Student: What makes this surface a difficult chemical problem? The target is MotX, the sodium-type polar flagellar protein from Gammaproteobacteria, though the sequence may be only one domain of it. A binder here seems to need greasy side chains for leucines, valines and methionines, and charged ones for the arginines and acids set among them. These are the starting sequences.

Target sequence: MCVDQDVELGLYYMENAAHQGLPAALEQLGRYYSRGTLVQQDKERAIPYLREAAAMGNLNARIQLAELLLRDYGSPLDYEDAYRWLYNSVTADQRTHNRIALLRQGLERRMPENIIARAKRRETFW
Starting binder sequence: HRRRERERERREARREAREEAREFREEFDRSLARMEKRGKFSSKTIKHIRKGMYRLLEAEIRAA

This is the structural model for those sequences.
């Protein structure tokens, strides 16, 4: 038996919450599809969930997106957005700070130098 | 050697999964409270979402 009824119902409610924009639900589903936890691993399904949560400021989703992109291949826009989100992330936890730094370094190896510079520039639009 | 190393790796994985689940649960509950305050979901829907999240986390830990 691949999935019991409690897991199926849980996924149903999580997908509903994610559709409504709950950042923690987006993170949970993104994690599951990225890792193949409780569901079959599916990068194409994971990335949109993680991107939406990351755009909303969810730090764990930003980290998980970067980890996924470094494990697998991502689009150029994926690398630039993931880098920008991590560059603009703040944490008081030194372990997490160091993890973010390592992830940014990894992303830089997949990005042209001019794109890295662009990702570091602050948006000035009002 | 391999069996011992795999067993140690499984224990560490389970310990990490429980820690991650606890931290995630706390953040999820805060996120739900913000959504309830903003009226995004009914109280009944909030209860279903929270219950679903807990069941998924429990299943995730069992799979670790």
């Amino acid at each position: 038996m691949c999935v019991d009824q409690d897991v199926e119902l849980g996924l149903y409610y999580m997908e509903n919450a994610a559709h409504q924009g709950l950042p923690a639900a987006l993170e949970q589903l993104g994690r599951y599809y990225s890792r193949g936890t409780l569901v079959q691993q599916d990068k194409e399904r994971a990335i949109p969930y993680l991107r939406e949560a990351a755009a909303m400021g969810n730090l764990n989703a930003r980290i998980q997106l970067a980890e996924l992109l470094l494990r697998d291949y991502g689009s150029p826009l994926d690398y630039e957005d993931a880098y920008r989100w991590l560059y603009n992330s703040v944490t008081a936890d030194q372990r997490t700070h160091n993890r973010i730094a390592l992830l940014r370094q990894g992303l830089e190896r997949r990005m042209p130098e001019n794109i890295i510079a662009r990702a570091k520039r602050r948006e000035t639009f009002w | 050697h391999r069996r011992r190393e795999r067993e140690r790796e499984r224990r560490e994985a389970r310990r990490e999964a429980r820690e991650e689940a606890r931290e995630f649960r706390e953040e999820f509950d805060r996120s739900l409270a913000r959504m309830e305050k903003r009226g995004k979901f009914s109280s009944k829907t909030i209860k279903h979402i929270r219950k679903g999240m807990y069941r998924l986390l429990e299943a995730e830990i069992r799979a670790a």

Tutor: That is the tension: oily contact and charge pairing have to be satisfied side by side. Everything we discuss, structures and rankings alike, is computed; no assay stands behind it, and whether any design really binds is unknown.

In the starting model, two binder helices lie on the target. On helix 2, L56 sits among target V7, G10, L11, M14, Y32 and L38, while R55 pairs with D6 and E60 with R31. On helix 1, F28 meets M14, L22, A24 and A25, and E20 pairs with R35. This is the first working design.

Student: Take a candidate with H48K+L57I+E60A, all on helix 2. H48 rests against target Y13, L57 only grazes Q28, R31 and Y32, and E60 has a salt bridge to R31, a hydrogen bond to Y32 and contact with T37. What happens?

Tutor: Predicted affinity falls sharply, so the working design is unchanged. The model gives no pose reliable enough to show new contacts. Alanine cannot replace E60's charge or hydrogen bond, but the three mutations came together, so the cause stays open.

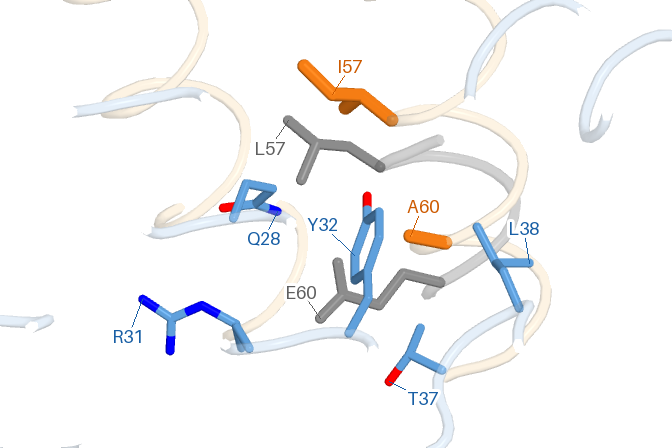
Close-up of E60A and L57I near target Q28, R31, Y32, T37 and L38, with old side chains gray, new ones orange and target residues blue. In every panel, a dashed line is a polar contact in that particular model; a bond that most other predictions lack is treated as absent in the text.

Student: What about H48K+R55I+E60T? That replaces the R55 partner of target D6 as well.

Tutor: It ranks about level with the working design, and is not carried forward. K48 still meets Y13, and I55 still touches D6 but without a salt bridge. T60 keeps the hydrogen bond to Y32 and the contact with T37, yet loses the charge pair with R31. R62 also loses its salt bridge to D4, while F24 moves from target E27 to R31. The predicted ranking tolerates this trade of charge for neutral contact.

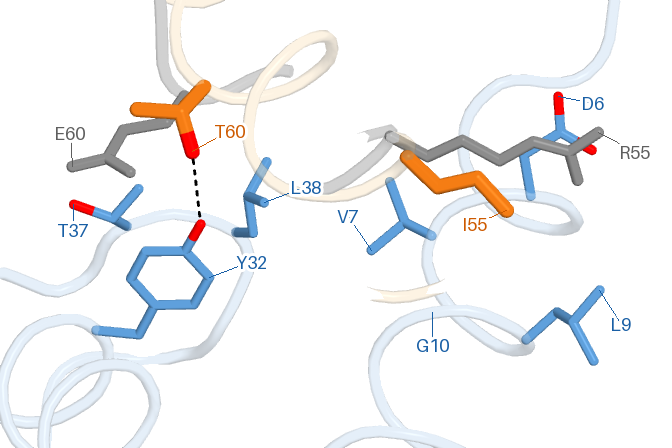
Close-up of E60T and R55I near target D6, V7, L9, G10, Y32, T37 and L38.

Student: Next, L32E+A59H+E60D. L32, on helix 1, lightly touches target L22; A59, on helix 2, sits against L38.

Tutor: This candidate is predicted to bind much more weakly, so the working design stands. With no dependable pose, the new contacts can't be read. One plausible problem is size: histidine is far bulkier than the alanine facing L38. The set does not separate that from the other two mutations.

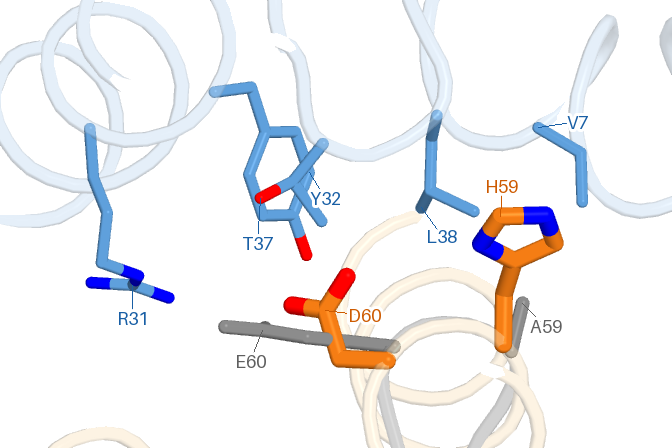
Close-up of E60D and A59H, laid onto the earlier design's pose, near target V7, R31, Y32, T37 and L38.

Student: And L56E+A59F+E60R? L56 is the residue with the most target neighbours, and its backbone also hydrogen-bonds to Y32.

Tutor: The mutations are predicted to destabilize the complex severely, and none is kept. Again no trustworthy pose emerges. A likely contributor is L56E, which would put a charge where leucine met V7, L11, M14 and L38. A59F and E60R changed too, so the blame can't be assigned to one position.

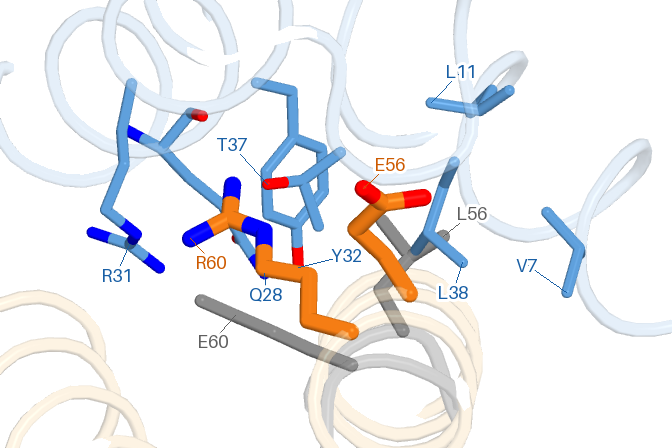
Close-up of L56E and E60R, laid onto the earlier design's pose, near target V7, L11, Q28, R31, Y32, T37 and L38.

Student: Suppose position 56 stays greasy: I49P+R55K+L56V. I49 is on helix 2, against target M14 and A17.

Tutor: It ranks far worse, and the working design holds. The contacts can't be trusted here either. Proline tends to disrupt a helix, so I49P is a reasonable suspect. But valine is also smaller than leucine, and R55K changes the partner of D6, so the effects remain tangled.

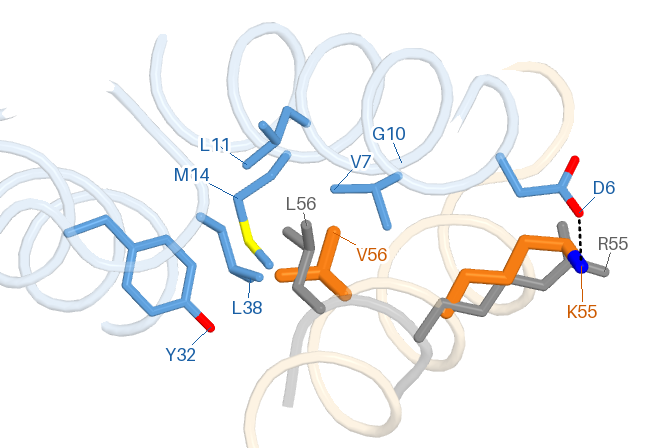
Close-up of L56V and R55K near target D6, V7, G10, L11, M14, Y32 and L38.

Student: Now H48K+R55I+L57I, leaving E60 as glutamate.

Tutor: Predicted affinity rises, so all three mutations enter the working design. K48 keeps Y13, I55 touches D6 and now G10, and I57 still only grazes Q28 and Y32. F24 gains contact with R31, and I49 with L22. There are losses too: the E60–R31 and R62–D4 salt bridges go, as does M53's contact with M14. The added nonpolar contact may outweigh the lost charge pairs, though no single mutation earns the credit.

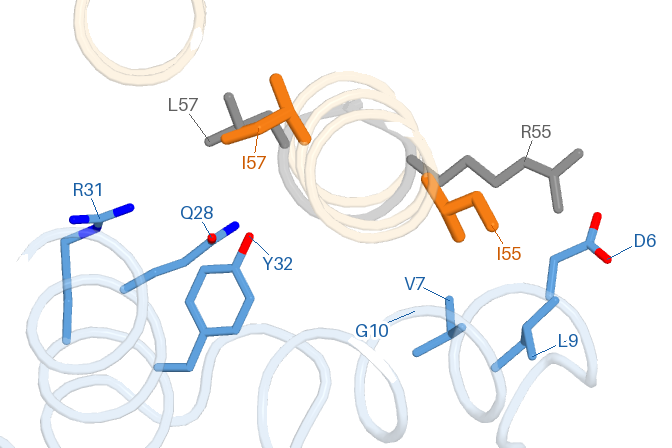
Close-up of R55I and L57I near target D6, V7, L9, G10, Q28, R31 and Y32.

Student: From there, consider F28L+S31E+F41L. S31, on helix 1, has no steady target contact, and F41, in the loop, lies against target Q20.

Tutor: The candidate ranks better, and all three mutations are carried forward. L28 keeps M14, L22 and A24 but gives up A25. E31 now reaches L22, P23 and A24, and its side chain hydrogen-bonds to the backbone of A24. L41 keeps Q20. Nearby, E20 adds a salt bridge to R31, and F24 gains M14 and A24 while losing E27 and R31; I49 loses L22. The new polar contacts at E31 and E20 plausibly help, but the gain belongs to the set.

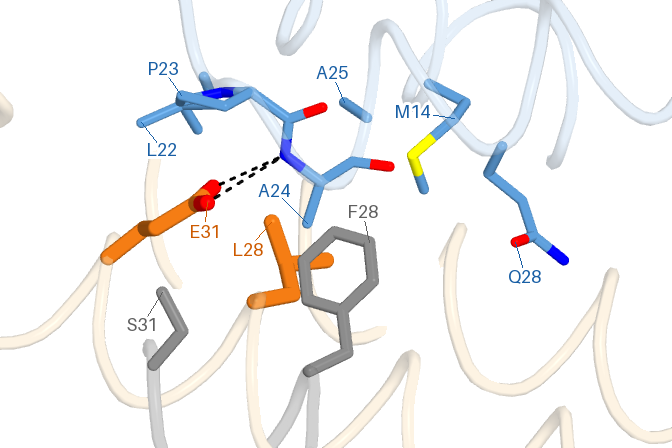
Close-up of F28L and S31E near target M14, L22, P23, A24, A25 and Q28.

Student: Would an aromatic ring at 28 suit this version? The candidate is L28Y+K48R+K51Q, with K51 on helix 2 just brushing target L9 and Y13.

Tutor: Predicted affinity decreases by a large margin, and the working design keeps L28, K48 and K51. Y28 touches M14, A24 and A25 but not L22. R48 and Q51 keep essentially the old contacts. Meanwhile E20 loses its salt bridges to both R31 and R35, and F24 loses M14. Those lost charge pairs fit the drop, despite small gains by L32, M53 and L56 elsewhere.

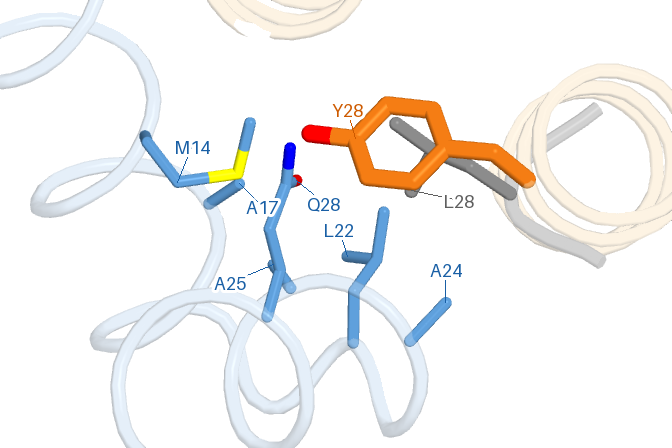
Close-up of L28Y near target M14, A17, L22, A24, A25 and Q28.

Student: How about R30A+E58A+A63E, on helices 1, 2 and 2? None of those residues holds a steady target contact.

Tutor: The predicted ranking barely moves, and nothing is adopted. A30 and A58 remain free of the target, while E63 comes to rest against L38. One extra contact there is not matched by a predicted gain.

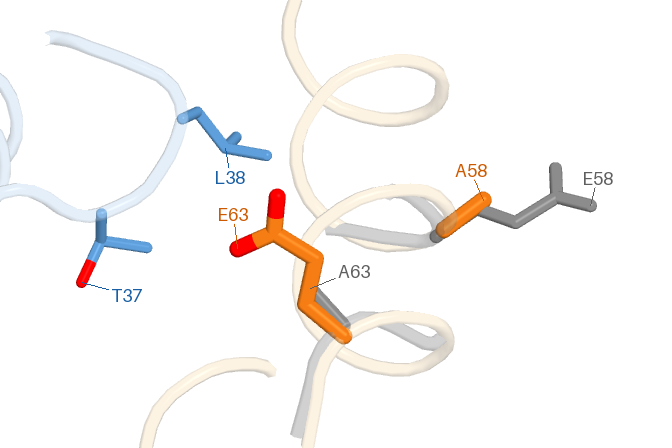
Close-up of A63E and E58A near target T37 and L38.

Student: Then K40R+M53R+E60A. K40 is in the loop, away from the target; M53 lightly touches M14; E60 now hydrogen-bonds to Q28 and Y32 and sits against T37.

Tutor: It is predicted to bind about as tightly as before, so the working design remains. R40 makes no steady contact and R53 still skims M14. A60 loses both hydrogen bonds, leaving faint contact with Y32, T37 and L38. I55 also loses L9, while E20 gains contact with R31. In this setting, then, E60's hydrogen bonds seem dispensable, though the other changes could mask a small cost.

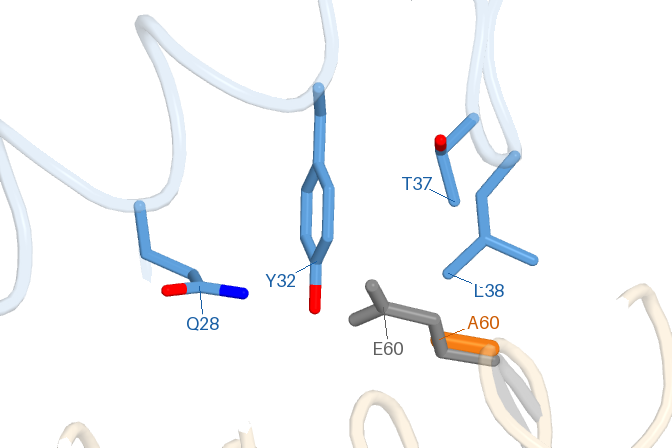
Close-up of E60A near target Q28, Y32, T37 and L38.

Student: Try helix 1: E23K+L28A+M35R. E23 is off the target, and M35 lies against L22.

Tutor: The complex is predicted to be strongly destabilized, and the mutations are dropped. R35 keeps L22 and its side chain even hydrogen-bonds to the backbone of Q20 and G21. But A28 retains only a trace of contact with A24, E20 loses both salt bridges, and F24 loses M14. L32, I49 and M53 pick up some contacts without rescuing the ranking. Alanine is probably too small to replace L28, though it was not tested alone.

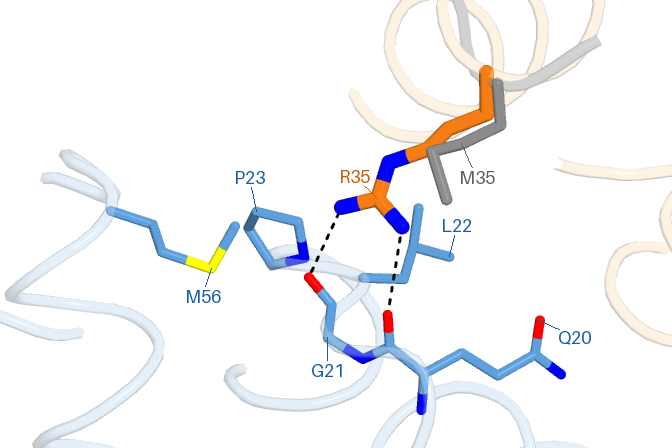
Close-up of M35R near target Q20, G21, L22, P23 and M56.

Student: What does E20D+L41I+L56F do? It shortens the acid, reshapes the loop residue and puts a ring at 56.

Tutor: It ranks far worse, so E20, L41 and L56 stay. D20 keeps R31 but loses the salt bridge to R35, and I41 merely skims Q20. F56 holds Y32 and L38 but gives up G10, L11 and M14. E60 gains a salt bridge to R35 and loses its hydrogen bond to Q28; I55 loses L9. The bulkier ring seems a poorer fit than leucine, but all three positions changed.

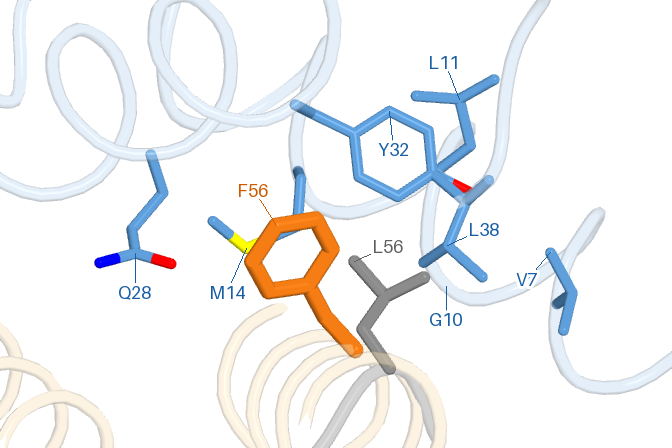
Close-up of L56F near target V7, G10, L11, M14, Q28, Y32 and L38.

Student: Now K51L+Y54E+A63E, all on helix 2. Y54 has no steady target contact.

Tutor: Predicted affinity is essentially unchanged, and the working design is kept. L51 still brushes Y13 but not L9, E54 stays off the target, and E63 touches L38. These are edge positions, which fits the flat result.

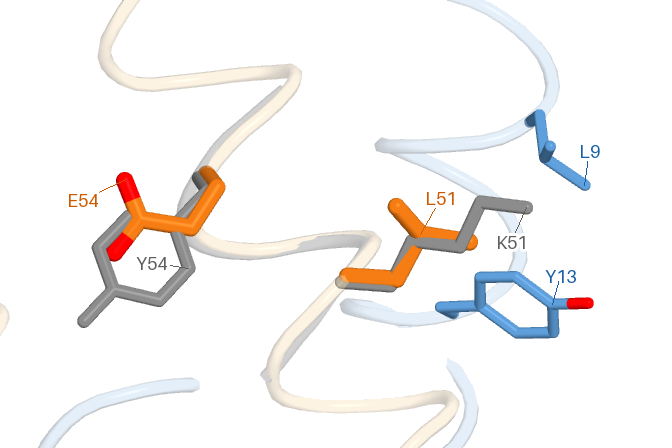
Close-up of K51L and Y54E near target L9 and Y13.

Student: Does like charge matter on helix 1? Binder E27 lies close to target E27. The candidate is A13L+E27D+K40R, with A13 and K40 away from the target.

Tutor: There is no clear predicted change, so it isn't carried forward. D27 moves to a slight contact with A24, and E23 gains a hydrogen bond to N60. L13 and R40 remain uninvolved. Relieving the like-charge approach brings no visible gain in this set.

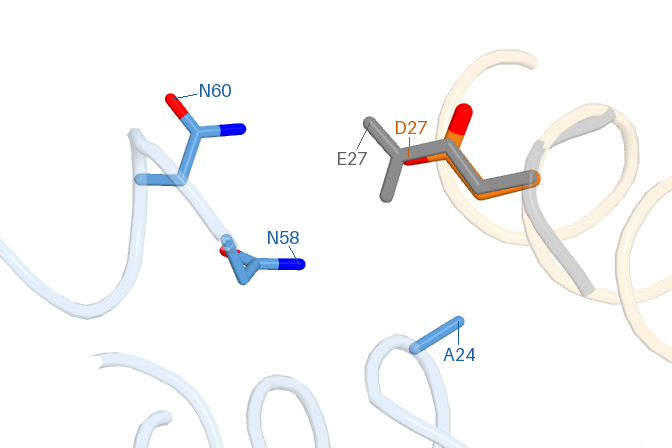
Close-up of E27D near target A24, N58 and N60.

Student: Consider L56F+A59S+E60D, three contact positions on helix 2.

Tutor: This one is predicted to bind far more weakly, and the working design stands. F56 keeps G10, L11, Y32 and L38 and adds V7, but loses M14. S59 still meets L38. D60 forms a salt bridge to R35 and a hydrogen bond to T37, giving up those to Q28 and Y32. L28 loses M14 and I55 loses L9, while E16 gains a salt bridge to R95. New charge pairs don't prevent the drop; the ring at 56 may again fit poorly.

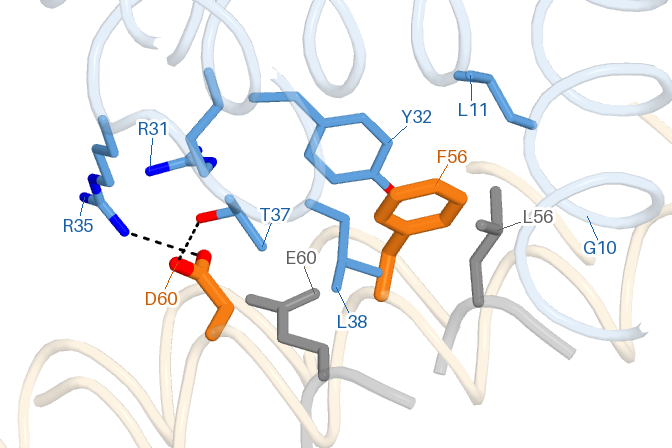
Close-up of L56F and E60D near target G10, L11, R31, Y32, R35, T37 and L38.

Student: And E5L+K47A+A63E? E5 on helix 1 and K47 on helix 2 are both clear of the target.

Tutor: The candidate ranks about the same, and its mutations are left out. L5 and A47 still make no steady contact, and E63 only skims L38. With so little altered at the interface, a flat result is unsurprising.

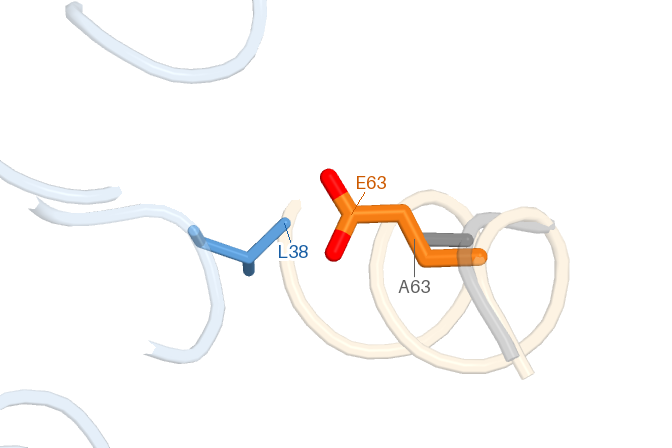
Close-up of A63E near target L38.

Student: What about E27D+M35A+K51L, which takes away M35's contact with L22?

Tutor: The predicted ranking holds steady, and the working design is retained. A35 does lose L22, D27 slightly touches A24, and L51 brushes Y13 alone. The M35 contact therefore looks expendable here, at least in this combination.

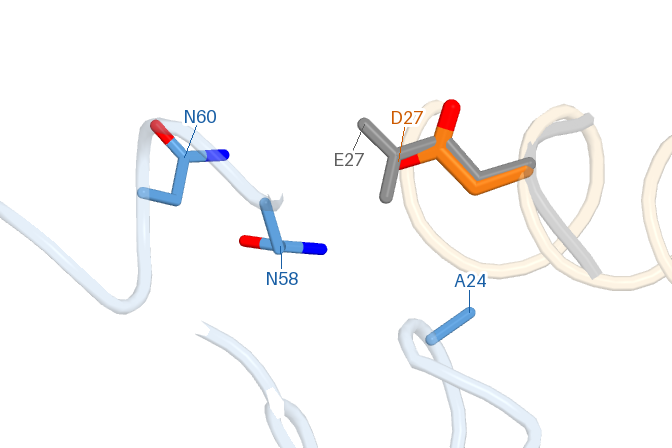
Close-up of E27D near target A24, N58 and N60.

Student: Which design is best overall, then?

Tutor: It is the working design from F28L+S31E+F41L, built on H48K+R55I+L57I. It ranks far better than the starting design, with a confident predicted interface.

Final binder sequence: HRRRERERERREARREAREEAREFREELDRELARMEKRGKLSSKTIKKIRKGMYILIEAEIRAA

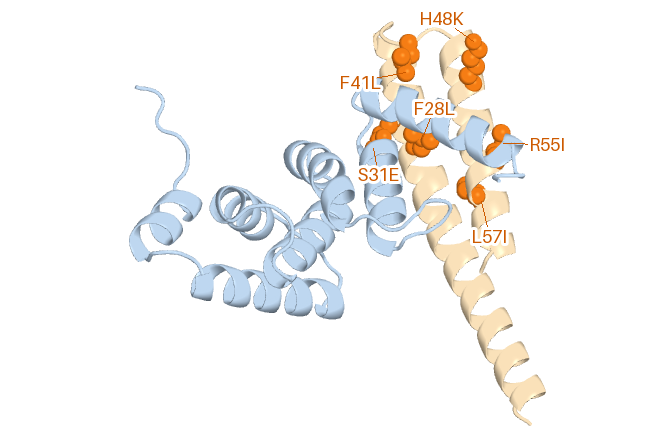
The whole final complex, with the target pale blue, the binder pale orange, and side chains that differ from the start shown as orange spheres.

Student: What does this target want from a binder?

Tutor: The predictions favor a leucine at 56, among G10, L11, M14, Y32 and L38; glutamate, valine and phenylalanine all appear only in candidates that rank far worse. They also favor leucine at 28, against M14, L22 and A24, over tyrosine or alanine. Isoleucine at 55 suits the D6, L9 and G10 region, and a small alanine at 59 suits L38. None of these preferences was isolated by a single mutation.

For charge, keep glutamate at 20, facing R31 and R35, and at 31, where it reaches the backbone of A24. K48 sits well against Y13. F24 and I49 add nonpolar contact; F24 was never varied, and proline at 49 is best avoided.

Position 60 is less clear: threonine and alanine each appear in a candidate that holds level, but alanine also appears in one that falls sharply. Positions 27, 51 and 63 tolerate the changes tried, and 35 accepts alanine, so effort is better spent on protecting the leucines and the acids that face arginine.